# Fitting a minibinder to phosphohistidine phosphatase

How do you grip a surface that mixes charged side chains, aromatic rings and exposed loop backbone? Polar groups need partners to replace the water they give up, while rings need close-fitting neighbours. This site on phosphohistidine phosphatase poses both problems to an 80-residue helical minibinder.

Target sequence: MKRLILVRHGKSSWNNNLPDHKRPLKKRAYNDAKIVINAFKHFYESGASFRTSYAVRAHETAKLFKEALNVPEQDFKVLEELYTFNQNDLLSVIKSSSDKIGKLIVFGHNPAMTILVNSLGDKKIENLPTTGLCVIDFEEDSWEDLRNGKTILTLFPKNLR

Starting binder: MEELKKEYKEIDDSGNPEEALKLAINFIKKMGKEFEEEEEDVEEALKFVRGRLKKFLKEGKNGYKKFLKKLLFLVVSDLV

Predicted complex (target, then binder):
Amino acid sequence: MKRLILVRHGKSSWNNNLPDHKRPLKKRAYNDAKIVINAFKHFYESGASFRTSYAVRAHETAKLFKEALNVPEQDFKVLEELYTFNQNDLLSVIKSSSDKIGKLIVFGHNPAMTILVNSLGDKKIENLPTTGLCVIDFEEDSWEDLRNGKTILTLFPKNLR
Amino acid sequence: MEELKKEYKEIDDSGNPEEALKLAINFIKKMGKEFEEEEEDVEEALKFVRGRLKKFLKEGKNGYKKFLKKLLFLVVSDLV
Repeated sequence: MKRLILVRHGKSSWNNNLPDHKRPLKKRAYNDAKIVINAFKHFYESGASFRTSYAVRAHETAKLFKEALNVPEQDFKVLEELYTFNQNDLLSVIKSSSDKIGKLIVFGHNPAMTILVNSLGDKKIENLPTTGLCVIDFEEDSWEDLRNGKTILTLFPKNLR
Repeated sequence: MEELKKEYKEIDDSGNPEEALKLAINFIKKMGKEFEEEEEDVEEALKFVRGRLKKFLKEGKNGYKKFLKKLLFLVVSDLV
């Protein structure tokens, strides 16, 4: 069994003077993260491996989860390969994960996130919103072999406020 | 994504930078309304697109339609 948790980064500001990967979170993204984390921690089981895009907005979102859930540094990694908008790139990174990992939480970007929720899980969503979280369980024992997962949880800030 | 592909075609068929920009702005507004995004966030995205296209044209670079479509993809992907 494998558990995949997909998290889209928080709402971010636009600035003509910053490259995309450096765009920072908006103030409300911190409040949305708090709300989603508070709901998620009732479900969360320790020992998940955290992987985040290196884009500032994703990395900062991931750190909010890491701190609130007391995730050890050894379980938290920043991956340049997760800075992608393409679902095939994102899936390739997930499938490359060590099979010693049973629970993987990934912080990344749309449209890749929404497309993977719909292609990997059994429940369709119109959009994974910023700071949105989706848990998908798989019966496979290898990340390489992921197929036809079961969507067991969605947490969207708008629905929790 | 389907709506975005249709918008790309309209931008490709436009005749000048001002017309192409108007199409992109209207699309961003449409997406903001459809997904009930905050007015402040939509306006910030519009300012970003206007500023980046203005800079691109001022620098005399070729291919403003391709550039604008890349901006539109980035903004829409992150806005909604």

Every structure and binding outcome here is a computed prediction, with nothing measured at the bench. Each step mutates the running best and is compared with it. Target residues are always labelled as such; all others belong to the binder.

## Step 1: E44K/V80F

Problem: Would E44K/V80F hurt how this binder sticks to the target?

Solution: Yes, it's predicted to hurt badly. In helix 3, E44 forms a salt bridge with target K26, rests against target W14 and hydrogen-bonds to its backbone. The terminal V80 makes backbone hydrogen bonds to target R8 and N127. The variant cannot be placed reliably. Charge reversal beside a lysine is a plausible cause, though the bulky phenylalanine may contribute. The starting design stays.

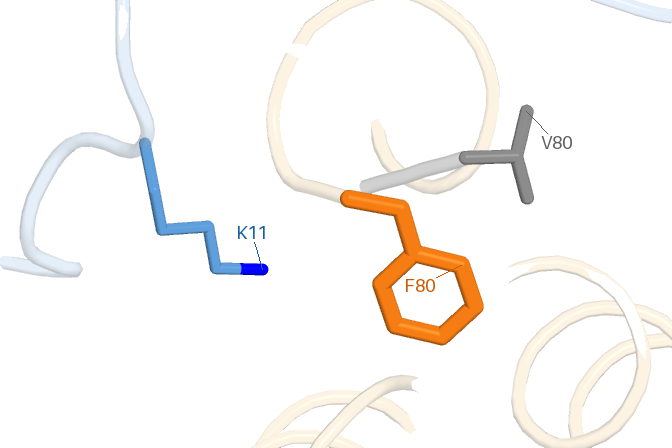
V80F beside target K11, with the old side chain gray, the new one orange and the target blue. In every panel, a dashed line is a polar contact in that particular model; the text follows the consensus of the predictions, so the two can differ.

## Step 2: F48Y/S77Y

Problem: Quick sanity check on F48Y/S77Y: gain, loss, or wash?

Solution: A predicted gain. In helix 4, Y77 keeps the backbone hydrogen bond to target R8 and adds contact with target P111, which M1 releases. In helix 3, Y48 still leans on target W14 but leaves target N16. Aromatic rings sit well against proline, which may explain the gain, although neither mutation is tested alone. Both carry forward.

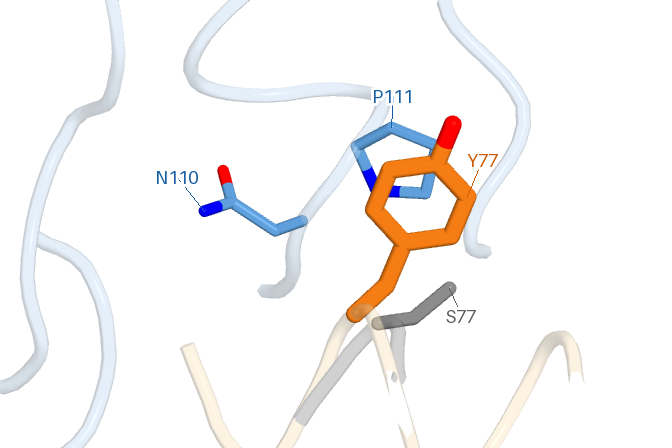
S77Y with target N110 and P111.

## Step 3: D41E

Problem: Rank D41E against the running best: which binds more strongly?

Solution: The running best is predicted to be stronger, and it stays. D41 in helix 3 pairs with both target K26 and R28, while the longer glutamate pairs only with the lysine. E44 also loses its hydrogen bond to target W14. Y48 picks up target N17, L18 and R23, apparently too little compensation in this background.

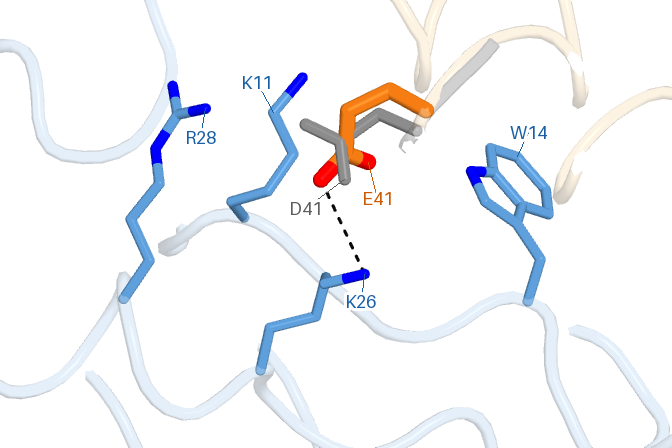
D41E among target K11, W14, K26 and R28.

## Step 4: L74K

Problem: Does L74K reduce binding to the target?

Solution: Yes, it reduces predicted binding. L74 in helix 4 nestles against target D20 and F85. Lysine makes a salt bridge with the aspartate but gives up the ring, and E44 loses its packing against target W14. Nonpolar contact seems worth more here than an extra charge pair, so leucine stays.

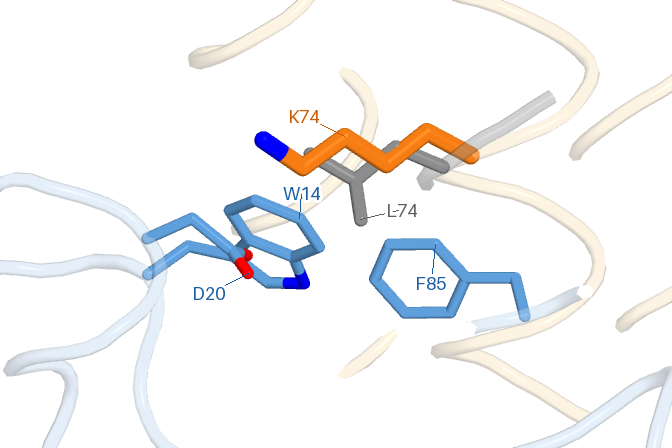
L74K with target W14, D20 and F85.

## Step 5: E38L/Y77S/V80K

Problem: Does E38L/Y77S/V80K impair binding?

Solution: Yes, modelled binding is severely impaired, and the set is dropped. Beforehand, loop residue E38 grazes target R28, Y77 meets target P111, and the backbones of Y77 and V80 bond to target R8. The variant's placement is too uncertain to read contacts from. Removing a ring and adding positive charge near an arginine could both hurt.

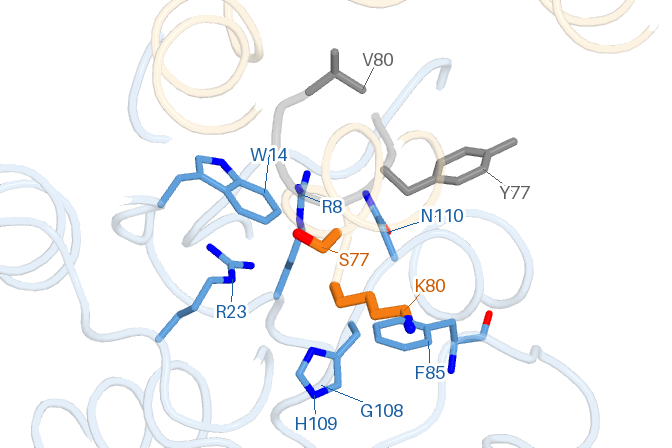
V80K and Y77S laid onto the earlier design's pose, with target residues including R8, W14, R23 and F85.

## Step 6: A45T/Y48M

Problem: Would A45T/Y48M loosen the binder's grip?

Solution: Yes, it's predicted to loosen it greatly. Position 45 in helix 3 only brushes target W14 either way, and methionine contacts that ring as tyrosine does. Elsewhere, L74 loses target D20 and V75 loses target W14, despite new binder contacts with target K11, S13 and K158. Flexible methionine may support the interface less well than a ring, or threonine may strain the helix. Neither is kept.

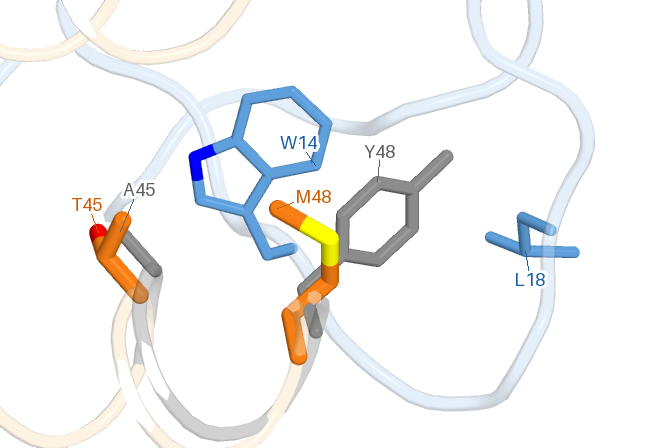
Y48M and A45T beside target W14 and L18.

## Step 7: E34D/E44R/L79H

Problem: Is E34D/E44R/L79H a gain, a loss, or a wash?

Solution: A large predicted loss, so the running best stands. E34 in helix 2 sits near the like-charged target E126, E44 pairs with target K26, and the backbone of L79 in helix 4 bonds to target K11. No dependable arrangement emerges for the variant. As in step 1, a positive charge at 44 is suspect, but its companions prevent a firm verdict.

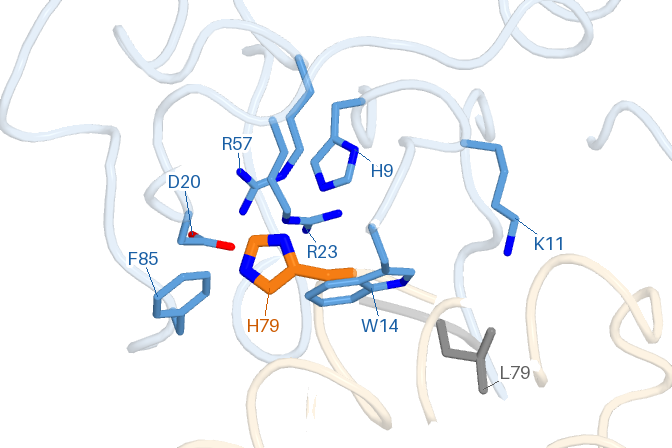
L79H laid onto the earlier design's pose, with target residues including H9, K11, W14 and R23.

## Step 8: V80I

Problem: Which binds more strongly, V80I or the running best?

Solution: The variant is predicted to be stronger and becomes the running best. Isoleucine preserves the terminal backbone hydrogen bonds to target R8 and N127. Meanwhile, L74 gains contact with target W14, and D78 no longer sits close to the like-charged target D20. The slightly larger side chain may help seat helix 4.

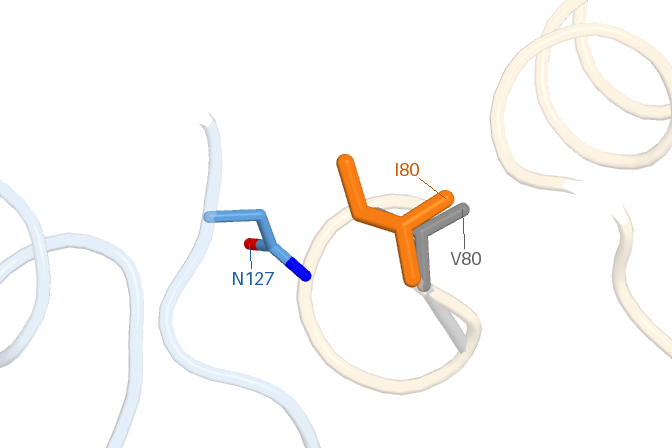
V80I next to target N127.

## Step 9: F35Y/Y77S

Problem: Does F35Y/Y77S reduce binding?

Solution: Yes, computed binding falls, and both are discarded. F35 in helix 2 touches target E126 and N127, while tyrosine keeps only the latter. Serine at 77 retains the backbone bond to target R8 but loses target P111, consistent with the ring being useful. D78 gains a hydrogen bond to target H9, but I80 loses its bond to target N127 and L74 leaves target W14.

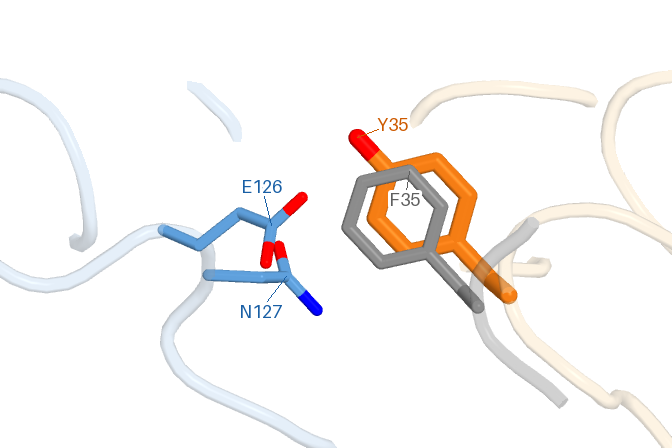
F35Y with target E126 and N127.

## Step 10: D12Q

Problem: Does D12Q impair binding to the target?

Solution: No; predicted binding is left about the same. Neither side chain at this helix 1 position makes lasting contact with the target, so removing the charge probably matters little. D12 stays.

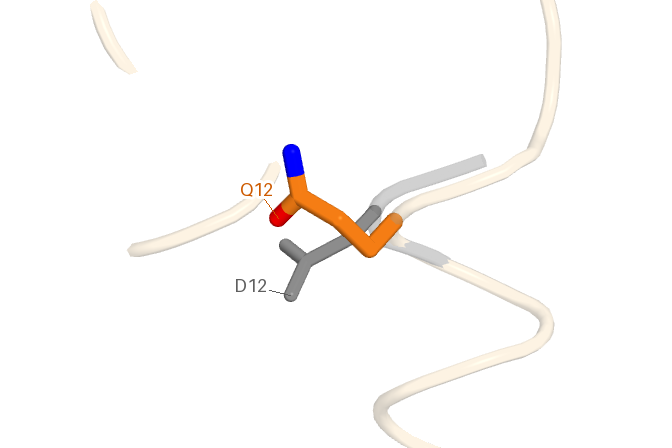
D12Q, with no target residue close enough to draw.

## Step 11: D41E

Problem: Would D41E hurt now that I80 is in place?

Solution: No, the prediction shows no real effect, and D41 stays. Glutamate again keeps target K26 and gives up target R28, while E44 loses its hydrogen bond to target W14. Y48 reaches target N17 and L18, and this time A45 settles against target W14. That packing may offset the losses seen in step 3.

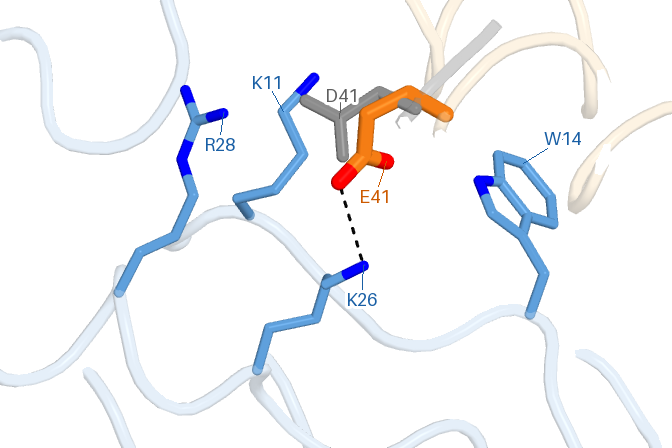
D41E with target K11, W14, K26 and R28.

## Step 12: I25Q/D41E/L74I

Problem: Quick check on I25Q/D41E/L74I: gain, loss, or wash?

Solution: A computed gain, and all three carry forward. E41 gives up target R28 but keeps target K26, lies along target K11 and hydrogen-bonds to target W14. I74 holds target D20 and F85 while releasing target W14. Position 25 in helix 2 has no persistent target contact before or after.

As in step 11, A45 meets target W14 and Y48 reaches target N17 and L18. Since D41E alone is neutral in this background, the gain seems to need at least one of its companions.

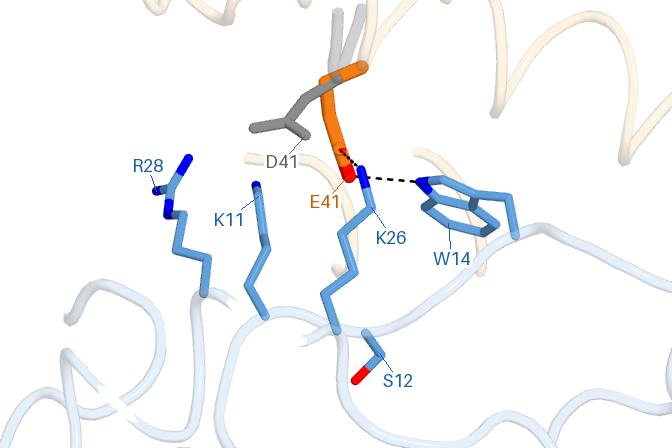
D41E among target K11, S12, W14, K26 and R28.

## Step 13: D12E/Y48F/G60K

Problem: Rank D12E/Y48F/G60K against the running best: which binds more strongly?

Solution: The running best, by a wide predicted margin, so it stays. Y48 now contacts target W14, N17 and R23 and hydrogen-bonds to the backbone of target L18 and D20. Phenylalanine keeps only target W14, and G51 and R52 lose their hydrogen bonds to target N17. Position 12 and loop position 60 stay off the interface, making the missing hydroxyl the likeliest cause, though it is not isolated.

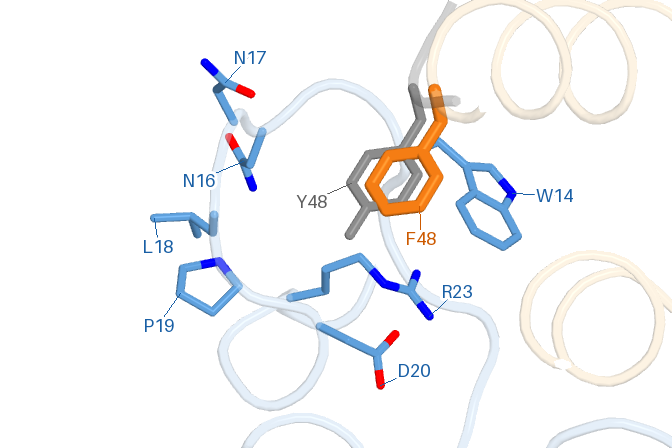
Y48F with target residues including W14, N17, L18, D20 and R23.

## Step 14: V49A/K55H

Problem: Does V49A/K55H reduce binding?

Solution: Yes, predicted binding drops sharply, and neither is kept. Both sit in helix 3. Position 49 has no sustained target contact either way, and histidine loses the glancing contact of K55 with target N17. G51 also loses its backbone bond to that asparagine. These small changes do not readily explain so large a drop.

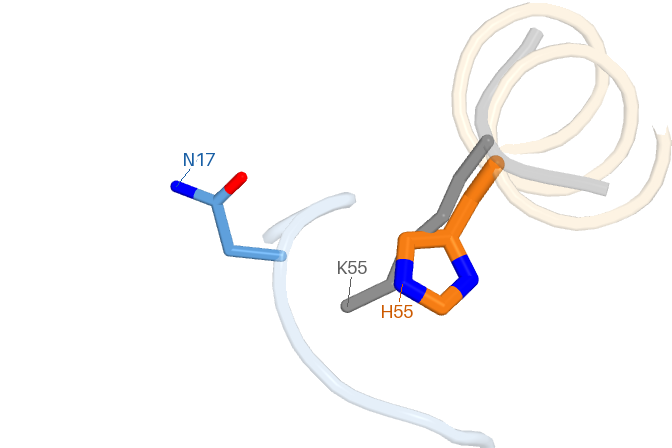
K55H near target N17.

## Step 15: E41L/G51R/D78L

Problem: Does E41L/G51R/D78L impair binding?

Solution: Yes, severe impairment is expected, and the set is rejected. D78 in helix 4 forms salt bridges with target R23 and R57 and a hydrogen bond with target H9. E41 pairs with target K26, and the G51 backbone bonds to target N17. The variant has no trustworthy placement. Leucine cannot replace either acid's charge pairing, and arginine may crowd the target loop, but their separate costs are unknown.

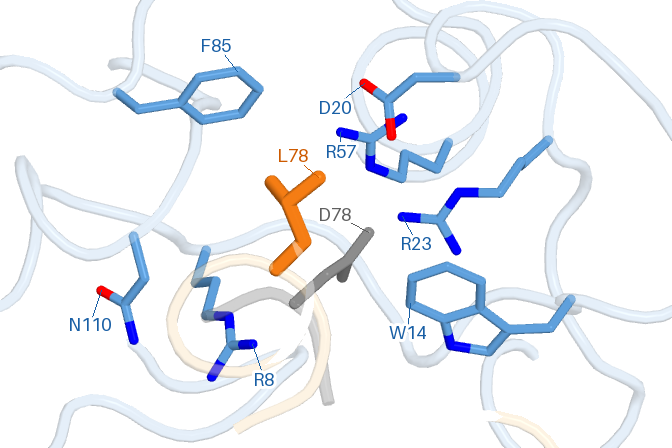
D78L among target residues including R8, W14, R23 and R57.

## Step 16: E37D/R52I/L79D

Problem: Would E37D/R52I/L79D hurt how the binder sticks?

Solution: Yes, it's predicted to hurt greatly, leaving the running best unchanged. Loop residue E37 pairs with target K11, which also bonds to the L79 backbone. R52 in helix 3 lies along target N17 and L18, hydrogen-bonding to the former. Where the variant sits is unresolved. A shorter acid at 37, a lost arginine and a new charge at 79 could each contribute.

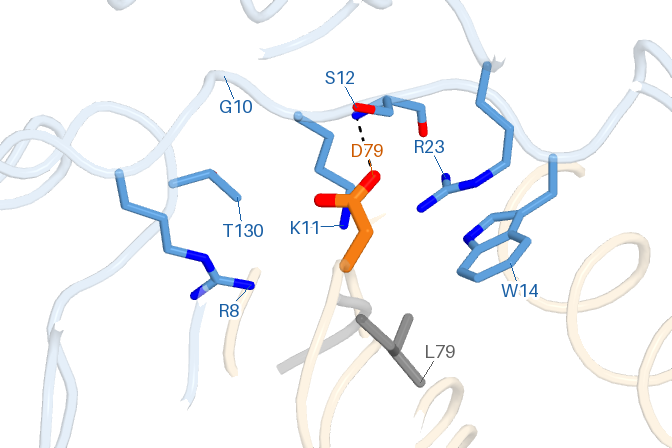
L79D with target residues including R8, K11, W14 and T130.

## What this target wants

The best design comes from step 12 and carries I25Q/D41E/F48Y/L74I/S77Y/V80I. It is predicted to bind far better than the start, with a confidently modelled interface.

Final binder: MEELKKEYKEIDDSGNPEEALKLAQNFIKKMGKEFEEEEEEVEEALKYVRGRLKKFLKEGKNGYKKFLKKLLFIVVYDLI

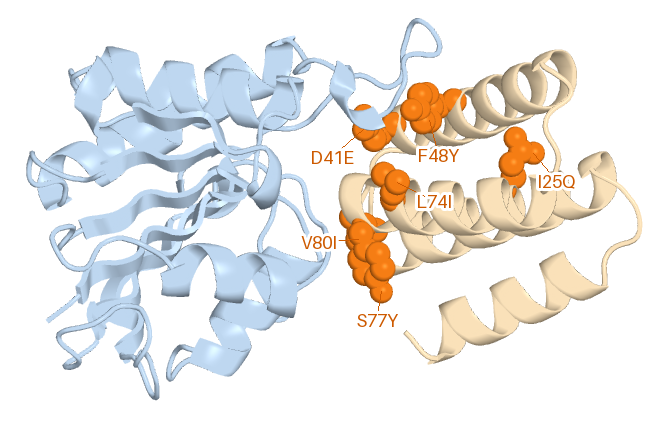
The final complex, with the target pale blue, the binder pale orange and side chains that differ from the start as orange spheres.

The predictions favor acids facing the target's positive charges: E37 at target K11, E41 and E44 at target K26, and D78 at target R23 and R57. They favor tyrosine at 48, whose ring meets target W14 while its hydroxyl can reach the loop backbone, with G51 and R52 holding target N17.

Along helix 4, they favor rings at 73 and 77 against target P111, a nonpolar side chain at 74 against target F85, and V75 against target W14. The backbone of residues 77 to 80 engages target R8, K11 and N127, with isoleucine preferred to valine at the end.

Avoid lysine at 74. On the less direct evidence of combined mutations, also avoid positive charge at 44, removing the acid at 78, replacing either tyrosine at 48 or 77, and putting charged side chains at 79 or 80.